Scientist: The target is a DUF6985 domain-containing protein from an unclassified Streptomyces.

Target sequence: MLPPLKIRDQSAIDAFLALDASALRAAEPSVFAYYQDVRSRLAEVGIDRVVAIDGPDDVWDHVEFGWEVTVERDWSGDRQVCLSIGSSCAWEREHGLQIVFRGGRTVTKVGPFDGHLSNASAYGRDELADVVYHRRRTVTDEPLGPPAR

Starting minibinder: MNDEDKRLLGRFRYRDDAGRLTDIVVVQNPDGTIEAYEHSADANDRDALAEALRIGFAAASERDVDRFIVRFAPPEDLERLLAR

Here is the predicted structure of the unmutated complex.
């Protein structure tokens, strides 16, 4: 019998606090893809004053971590406790950088802060559940508003 | 949501490995979300973040709240929260 749910133990928090650099290294390609997407969209409108980042392993020099950490269970998804980290980044100052640590262990979402714990939730599309960074291709491919609480 | 709408739940003092004191201020928003505000005195942010996460979790669990937020707050903002 499964116990009734709630945030009853600190297992996701403990897992998050035990992470080493490999968790961030795993996110580097997705963070770099986010940067490249923003740079490309700005270039399309004639803006070329964007920070130069040469590759995925250089992204962290341009991120200021940790102004906000949200801990919550993904009720509409797999019901795991997630830590959603909001940080500043040099290439997108309005929405910054969101990184979601699912179960406190695995990076499963990277992108502008949109208040969602998964891209499936953000875009209302179940096939995006395993997509870490969802590259917007058109103006109609925008995230939904934050989930109601 | 402004500071006047938040209910102060407590002030917690934490001493890091170097002996420095960090204040963690816990409030509850009108929508029930719990916020733990922290400010470390130096670059030892991991210890302060860990303590803020544990305190926020304890406050949320005690009140059967399933979401909480840890935020960095400069000292002047912490003083404003405590003065209410």
């Amino acid at each position: 019998m499964l116990p009734p749910l709630k945030i009853r133990d600190q297992s996701a928090i403990d897992a998050f606090l035990a992470l080493d650099a490999s968790a961030l290294r795993a996110a580097e390609p997705s963070v770099f893809a986010y940067y490249q997407d923003v740079r490309s969209r700005l270039a399309e409108v004639g803006i070329d004053r964007v920070v130069a980042i040469d590759g995925p392993d250089d992204v962290w020099d341009h991120v200021e971590f940790g102004w906000e950490v949200t801990v919550e269970r993904d009720w509409s998804g797999d019901r795991q406790v997630c830590l959603s980290i909001g940080s500043s980044c040099a290439w997108e100052r309005e929405h910054g950088l969101q990184i979601v640590f699912r179960g406190g262990r695995t990076v499963t979402k990277v992108g502008p802060f949109d208040g969602h714990l998964s891209n499936a939730s953000a875009y209302g599309r179940d096939e995006l559940a395993d997509v870490v960074y969802h590259r917007r291709r058109t103006v109609t491919d925008e995230p939904l508003g934050p989930p109601a609480r | 949501m402004n500071d006047e709408d938040k209910r102060l739940l407590g002030r917690f003092r934490y001493r890091d490995d170097a002996g420095r004191l960090t204040d963690i201020v816990v409030v509850q928003n009108p929508d029930g979300t719990i916020e733990a505000y922290e400010h470390s005195a130096d670059a030892n942010d991991r210890d302060a973040l860990a303590e803020a996460l544990r305190i926020g979790f304890a406050a949320a669990s005690e009140r059967d709240v399933d979401r909480f937020i840890v935020r960095f707050a400069p000292p002047e903002d912490l003083e404003r929260l405590l003065a209410r």

Colleague: All structures and binding effects here are computed estimates that only experiments could confirm.

Scientist: Would the binder's R67S variant outcompete the starting design?

Colleague: No, it is predicted to lose. The binder's strand residue R67 lies against target T70, E72 and R149, forming a salt bridge with E72 despite R149's nearby positive charge. Serine keeps only a contact with E72, so it may be too short for this surface.

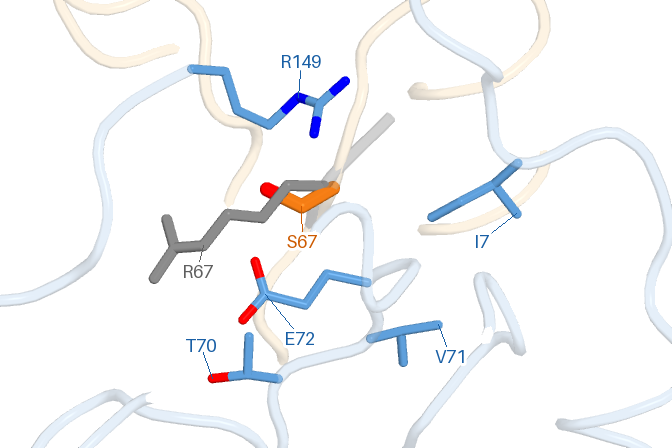
R67S beside target T70, E72 and R149, with the old side chain gray, the new one orange and target residues blue. These views use one predicted model apiece and draw its polar contacts as dashes; the text follows the consensus of the predictions, so the two can differ.

Scientist: Is A50G with I69T an upgrade or a downgrade?

Colleague: A sideways move in the predictions. In the binder's helix, glycine gives up most of A50's contact with target L17. On the strand, threonine still rests on target E68 and swaps packing against T70 for a hydrogen bond. Binder L49 also meets target V69, so gains and losses may cancel. The starting design stays.

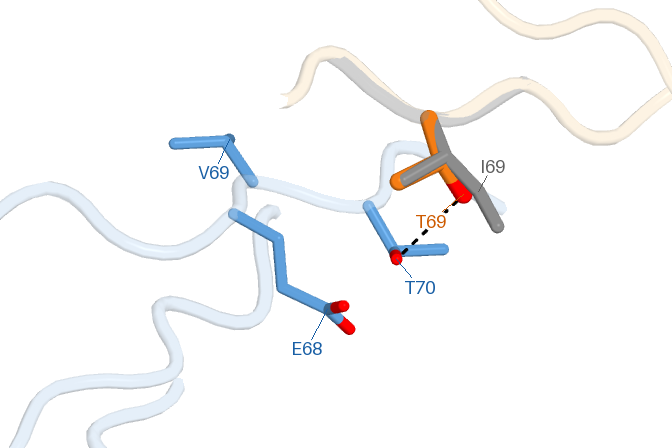
I69T with target E68, V69 and T70.

Scientist: What should F68Y with V70E do to target engagement?

Colleague: Probably weaken it greatly. Binder F68 packs against target I13 and V71, while the backbones of binder residues 68 and 70 pair with target V71 and V69. After the replacements, the pose changes and neither position holds a steady contact. Added polarity may not suit this greasy patch, though I can't separate the two effects.

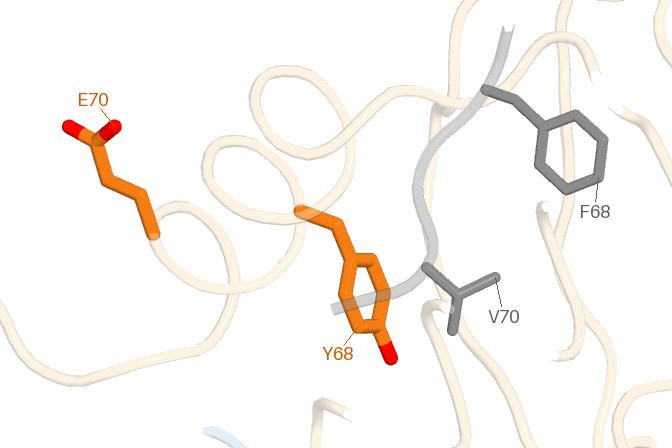
F68Y and V70E, with the old binder laid onto the new pose.

Scientist: What is the expected outcome of F57L with F68H?

Colleague: Binding is likely much impaired. The binder's helix residue F57 covers target I7 through Q10, plus I13, and leucine loses I7 and R8. Histidine at 68 stays paired with target V71 but leaves I13. A new hydrogen bond from binder S61 to target K6's backbone apparently cannot make up for the thinner hydrophobic cover.

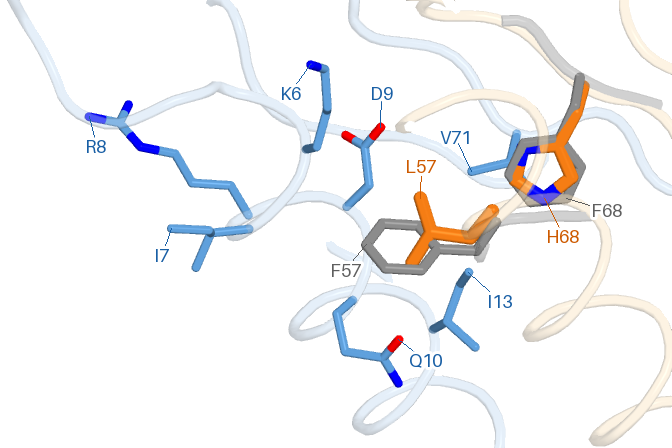
F57L and F68H with target K6 through Q10, I13 and V71.

Scientist: Does V65A compromise recognition of the target?

Colleague: No, predicted recognition improves. Valine in this binder loop has no steady target contact, and alanine only grazes target K6 and I7. Binder D66 gains a salt bridge to K6, while binder R67 loses its T70 contact and its bridge to E72, so that bridge seems dispensable. Perhaps the smaller residue lets the loop settle better. This becomes the running best.

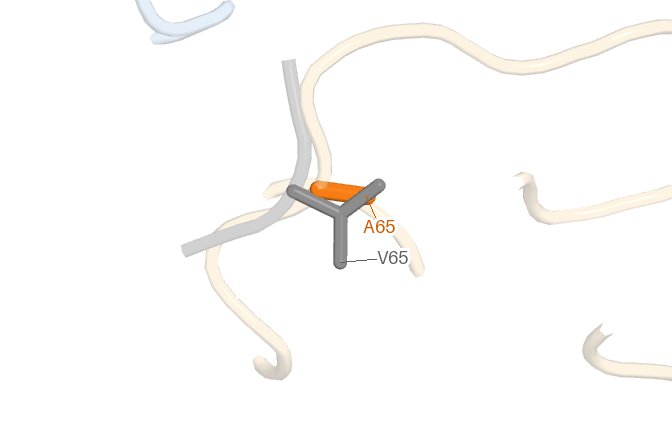
The binder's V65A replacement.

Scientist: Would S40K with N44F be a gain or a loss?

Colleague: A predicted gain. Both are binder loop positions. S40 has no steady contact, whereas lysine brushes target W67. N44 only skims target F65, whereas phenylalanine packs against it. Binder L53 also shifts from target F16 to L17. The aromatic contact is an attractive explanation, but neither replacement appears alone. Both join V65A in the running best.

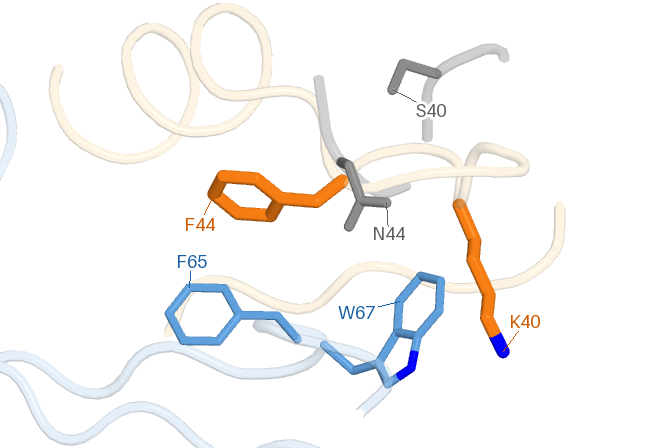
N44F and S40K with target F65 and W67.

Scientist: Would F57L with D66P outcompete the running best?

Colleague: Plausibly not; the predictions are evenly matched, so neither is kept. This time leucine at 57 loses target R8 but keeps I7 and adds L5. Proline trades binder D66's glancing contacts for packing on target L2. Leucine can evidently serve here, which casts suspicion on F68H in the earlier pair, although the background differs.

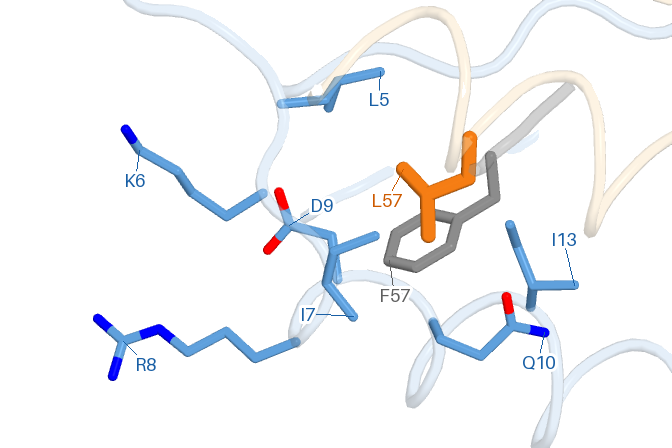
F57L with target L5 through Q10 and I13.

Scientist: Is L49K an upgrade or a downgrade?

Colleague: A large predicted downgrade. The binder's helix residue L49 packs against target V69, whereas lysine loses that contact and only grazes target G66. Binder F44 and L53 pick up target L24 and F16, but putting a charge in place of a hydrophobic contact probably costs more.

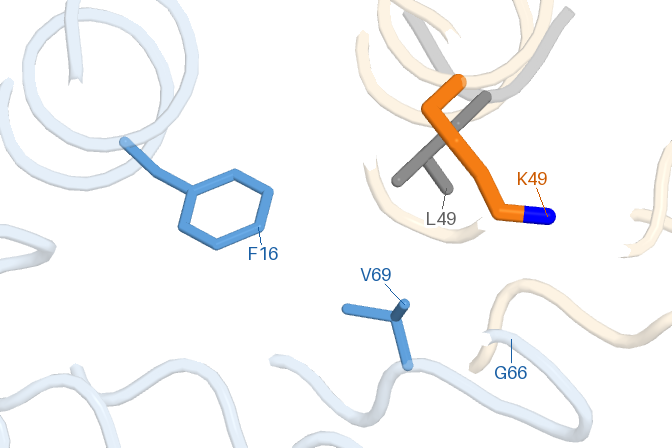
L49K with target F16, G66 and V69.

Scientist: How should R46H with A65G affect engagement?

Colleague: It probably becomes far weaker. Histidine in the binder's helix keeps R46's hydrogen bond to the backbone of target L17 and adds packing there. Glycine brushes target K6 and I7 just as alanine does. The contacts don't explain the drop, though glycine might loosen the loop.

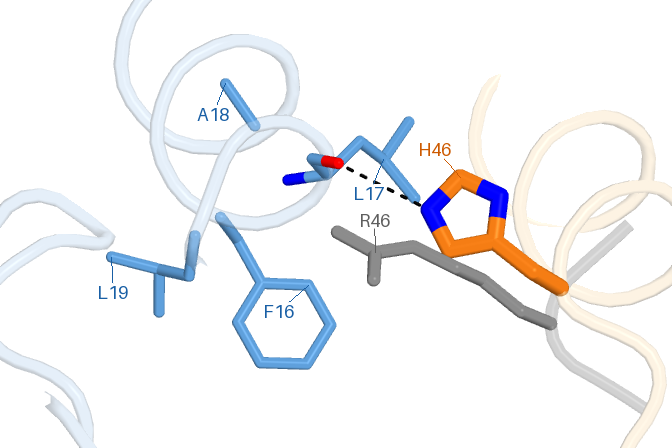
R46H with target F16 through L19.

Scientist: What do you expect from R71E with F72L, relative to the running best?

Colleague: Likely a severe impairment. The binder's strand residue R71 forms a salt bridge with target E68, and glutamate puts like charges together instead. Leucine at 72 keeps the backbone pairing with target W67 but loses phenylalanine's packing against it. Either change could hurt.

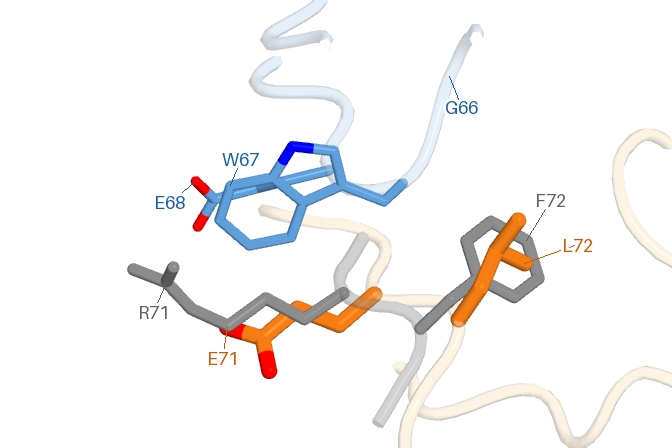
R71E and F72L with target G66, W67 and E68.

Scientist: Does A41D compromise recognition?

Colleague: No, predicted recognition is about the same. Neither alanine nor aspartate makes steady target contact from this binder loop, which may be why the charge is tolerated. The running best stays.

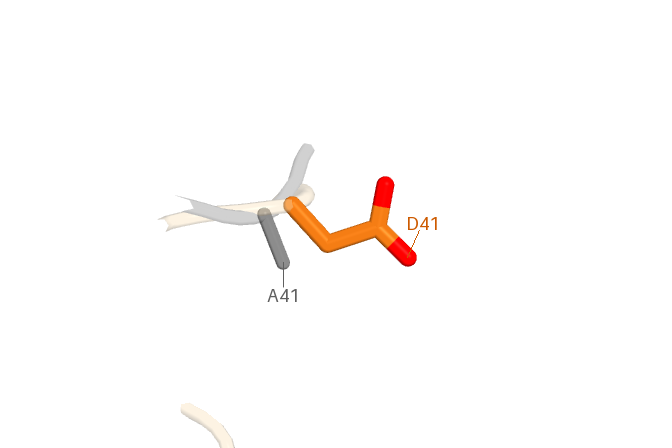
The binder's A41D replacement.

Scientist: Would S61E with V70F be a gain or a loss?

Colleague: A large loss, as modelled. In the binder's helix, position 61 exchanges a faint contact with target I7 for one with R8. Phenylalanine at 70 keeps the backbone pairing with target V69 and adds packing. However, binder L53, F68 and F72 lose their packing on target L17, I7 and W67, respectively. The bulky ring may unseat its neighbors, but S61E could contribute.

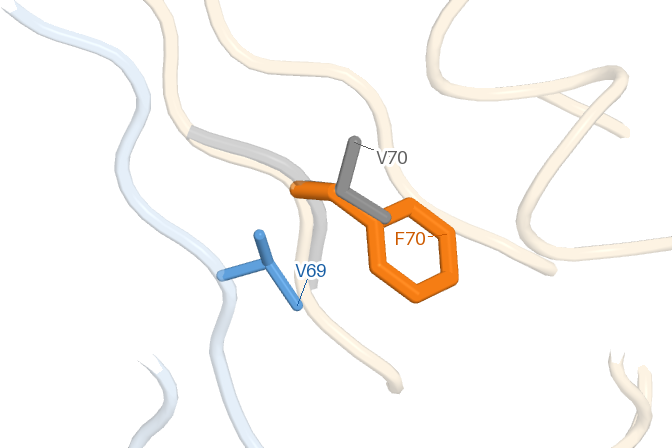
V70F with target V69.

Scientist: Would A41V with R67H outcompete the running best?

Colleague: No, it is expected to lose. Binder position 41 still has no steady contact. Histidine at 67 stays against target E72 and replaces the like-charge encounter with target R149 with packing and a hydrogen bond. That looks favorable, so the contacts leave this result unexplained.

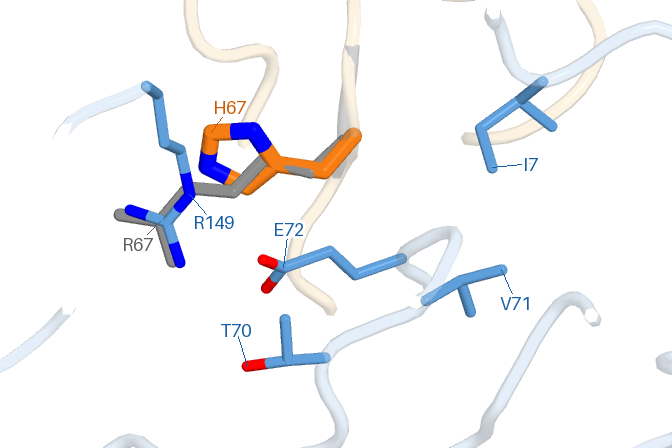
R67H with target T70, V71, E72 and R149.

Scientist: Is L53A with F57H an upgrade or a downgrade?

Colleague: A steep predicted downgrade. Binder L53 packs against target I13 and L17, whereas alanine just reaches I13. Histidine at 57 hydrogen-bonds to target R8's backbone but loses I7 and D9. Binder L49 picks up target F16 and L17, yet the helix's smaller, more polar face probably fits this patch poorly.

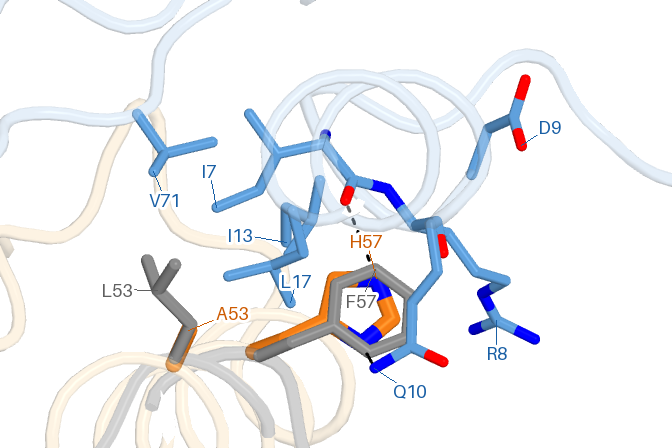
L53A and F57H with target I7 through Q10, I13 and L17.

Scientist: What would K40I with D66F mean for engagement?

Colleague: Probably weaker engagement. Isoleucine loses binder K40's light touch on target W67. Phenylalanine replaces binder D66's glancing contacts with packing on target L2 and R149. Binder A65 pairs with target L5's backbone, and binder F68 shifts from target I7 to L5. That rearrangement may be unfavorable, but the contacts give no clear cause.

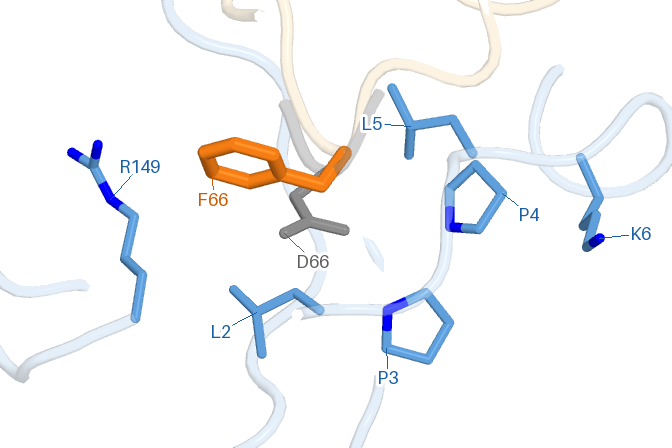
D66F with target L2 through K6 and R149.

Scientist: What outcome do you expect for F44L with F72I?

Colleague: Likely much poorer binding. Leucine in the binder's loop still packs against target F65. Isoleucine at 72 keeps its backbone pairing with target W67 but loses the packing, as leucine does there. Both designs suggest that an aromatic ring suits W67, though neither isolates position 72.

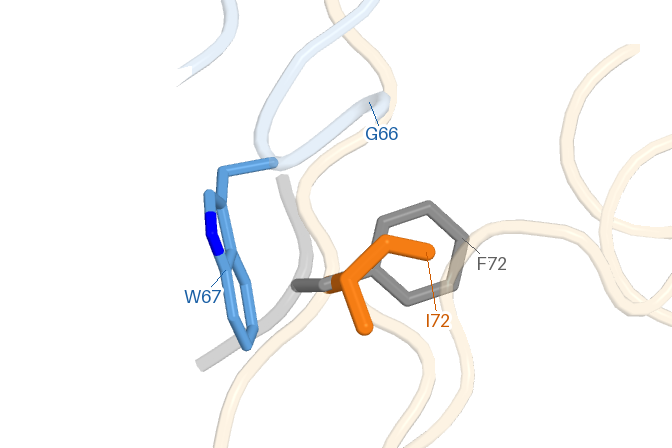
F72I with target G66 and W67.

Scientist: Which design is best overall?

Colleague: The one carrying S40K, N44F and V65A. It is predicted to bind far better than the start, with a confidently modelled interface.

Its sequence is: MNDEDKRLLGRFRYRDDAGRLTDIVVVQNPDGTIEAYEHKADAFDRDALAEALRIGFAAASERDADRFIVRFAPPEDLERLLAR

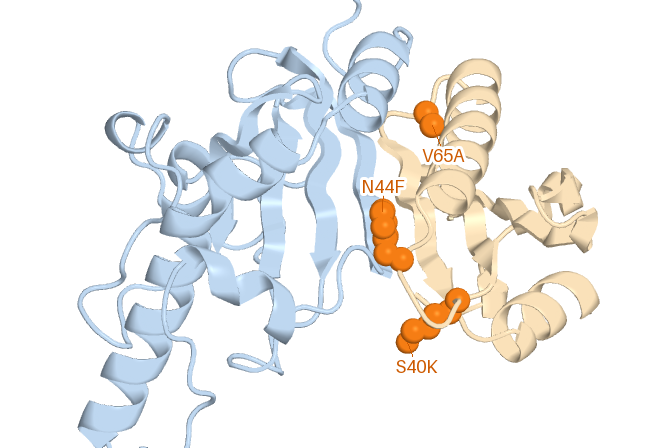
The final complex, with the target pale blue, the binder pale orange and side chains that differ from the start as orange spheres.

Scientist: What does this target want from a binder?

Colleague: The predictions favor a strand whose backbone pairs, through binder F68, V70 and F72, with target V71, V69 and W67. They favor phenylalanine at binder positions 68 and 72, a compact hydrophobic residue at 70, and a positive charge at 71 facing target E68. Arginine fares best at 67, for unclear reasons.

Alongside that strand, they favor a hydrophobic helix face: binder L49 on target V69, L53 on target I13 and L17, and phenylalanine or possibly leucine at 57 over target I7 through I13. In the binder's loops, they favor alanine at 65 and phenylalanine at 44 against target F65, together with lysine at 40.

They argue against charged or polar residues on the hydrophobic contacts, extra bulk at binder position 70 and a negative charge facing target E68. Apart from position 49, these warnings rest on paired replacements, so they are less certain.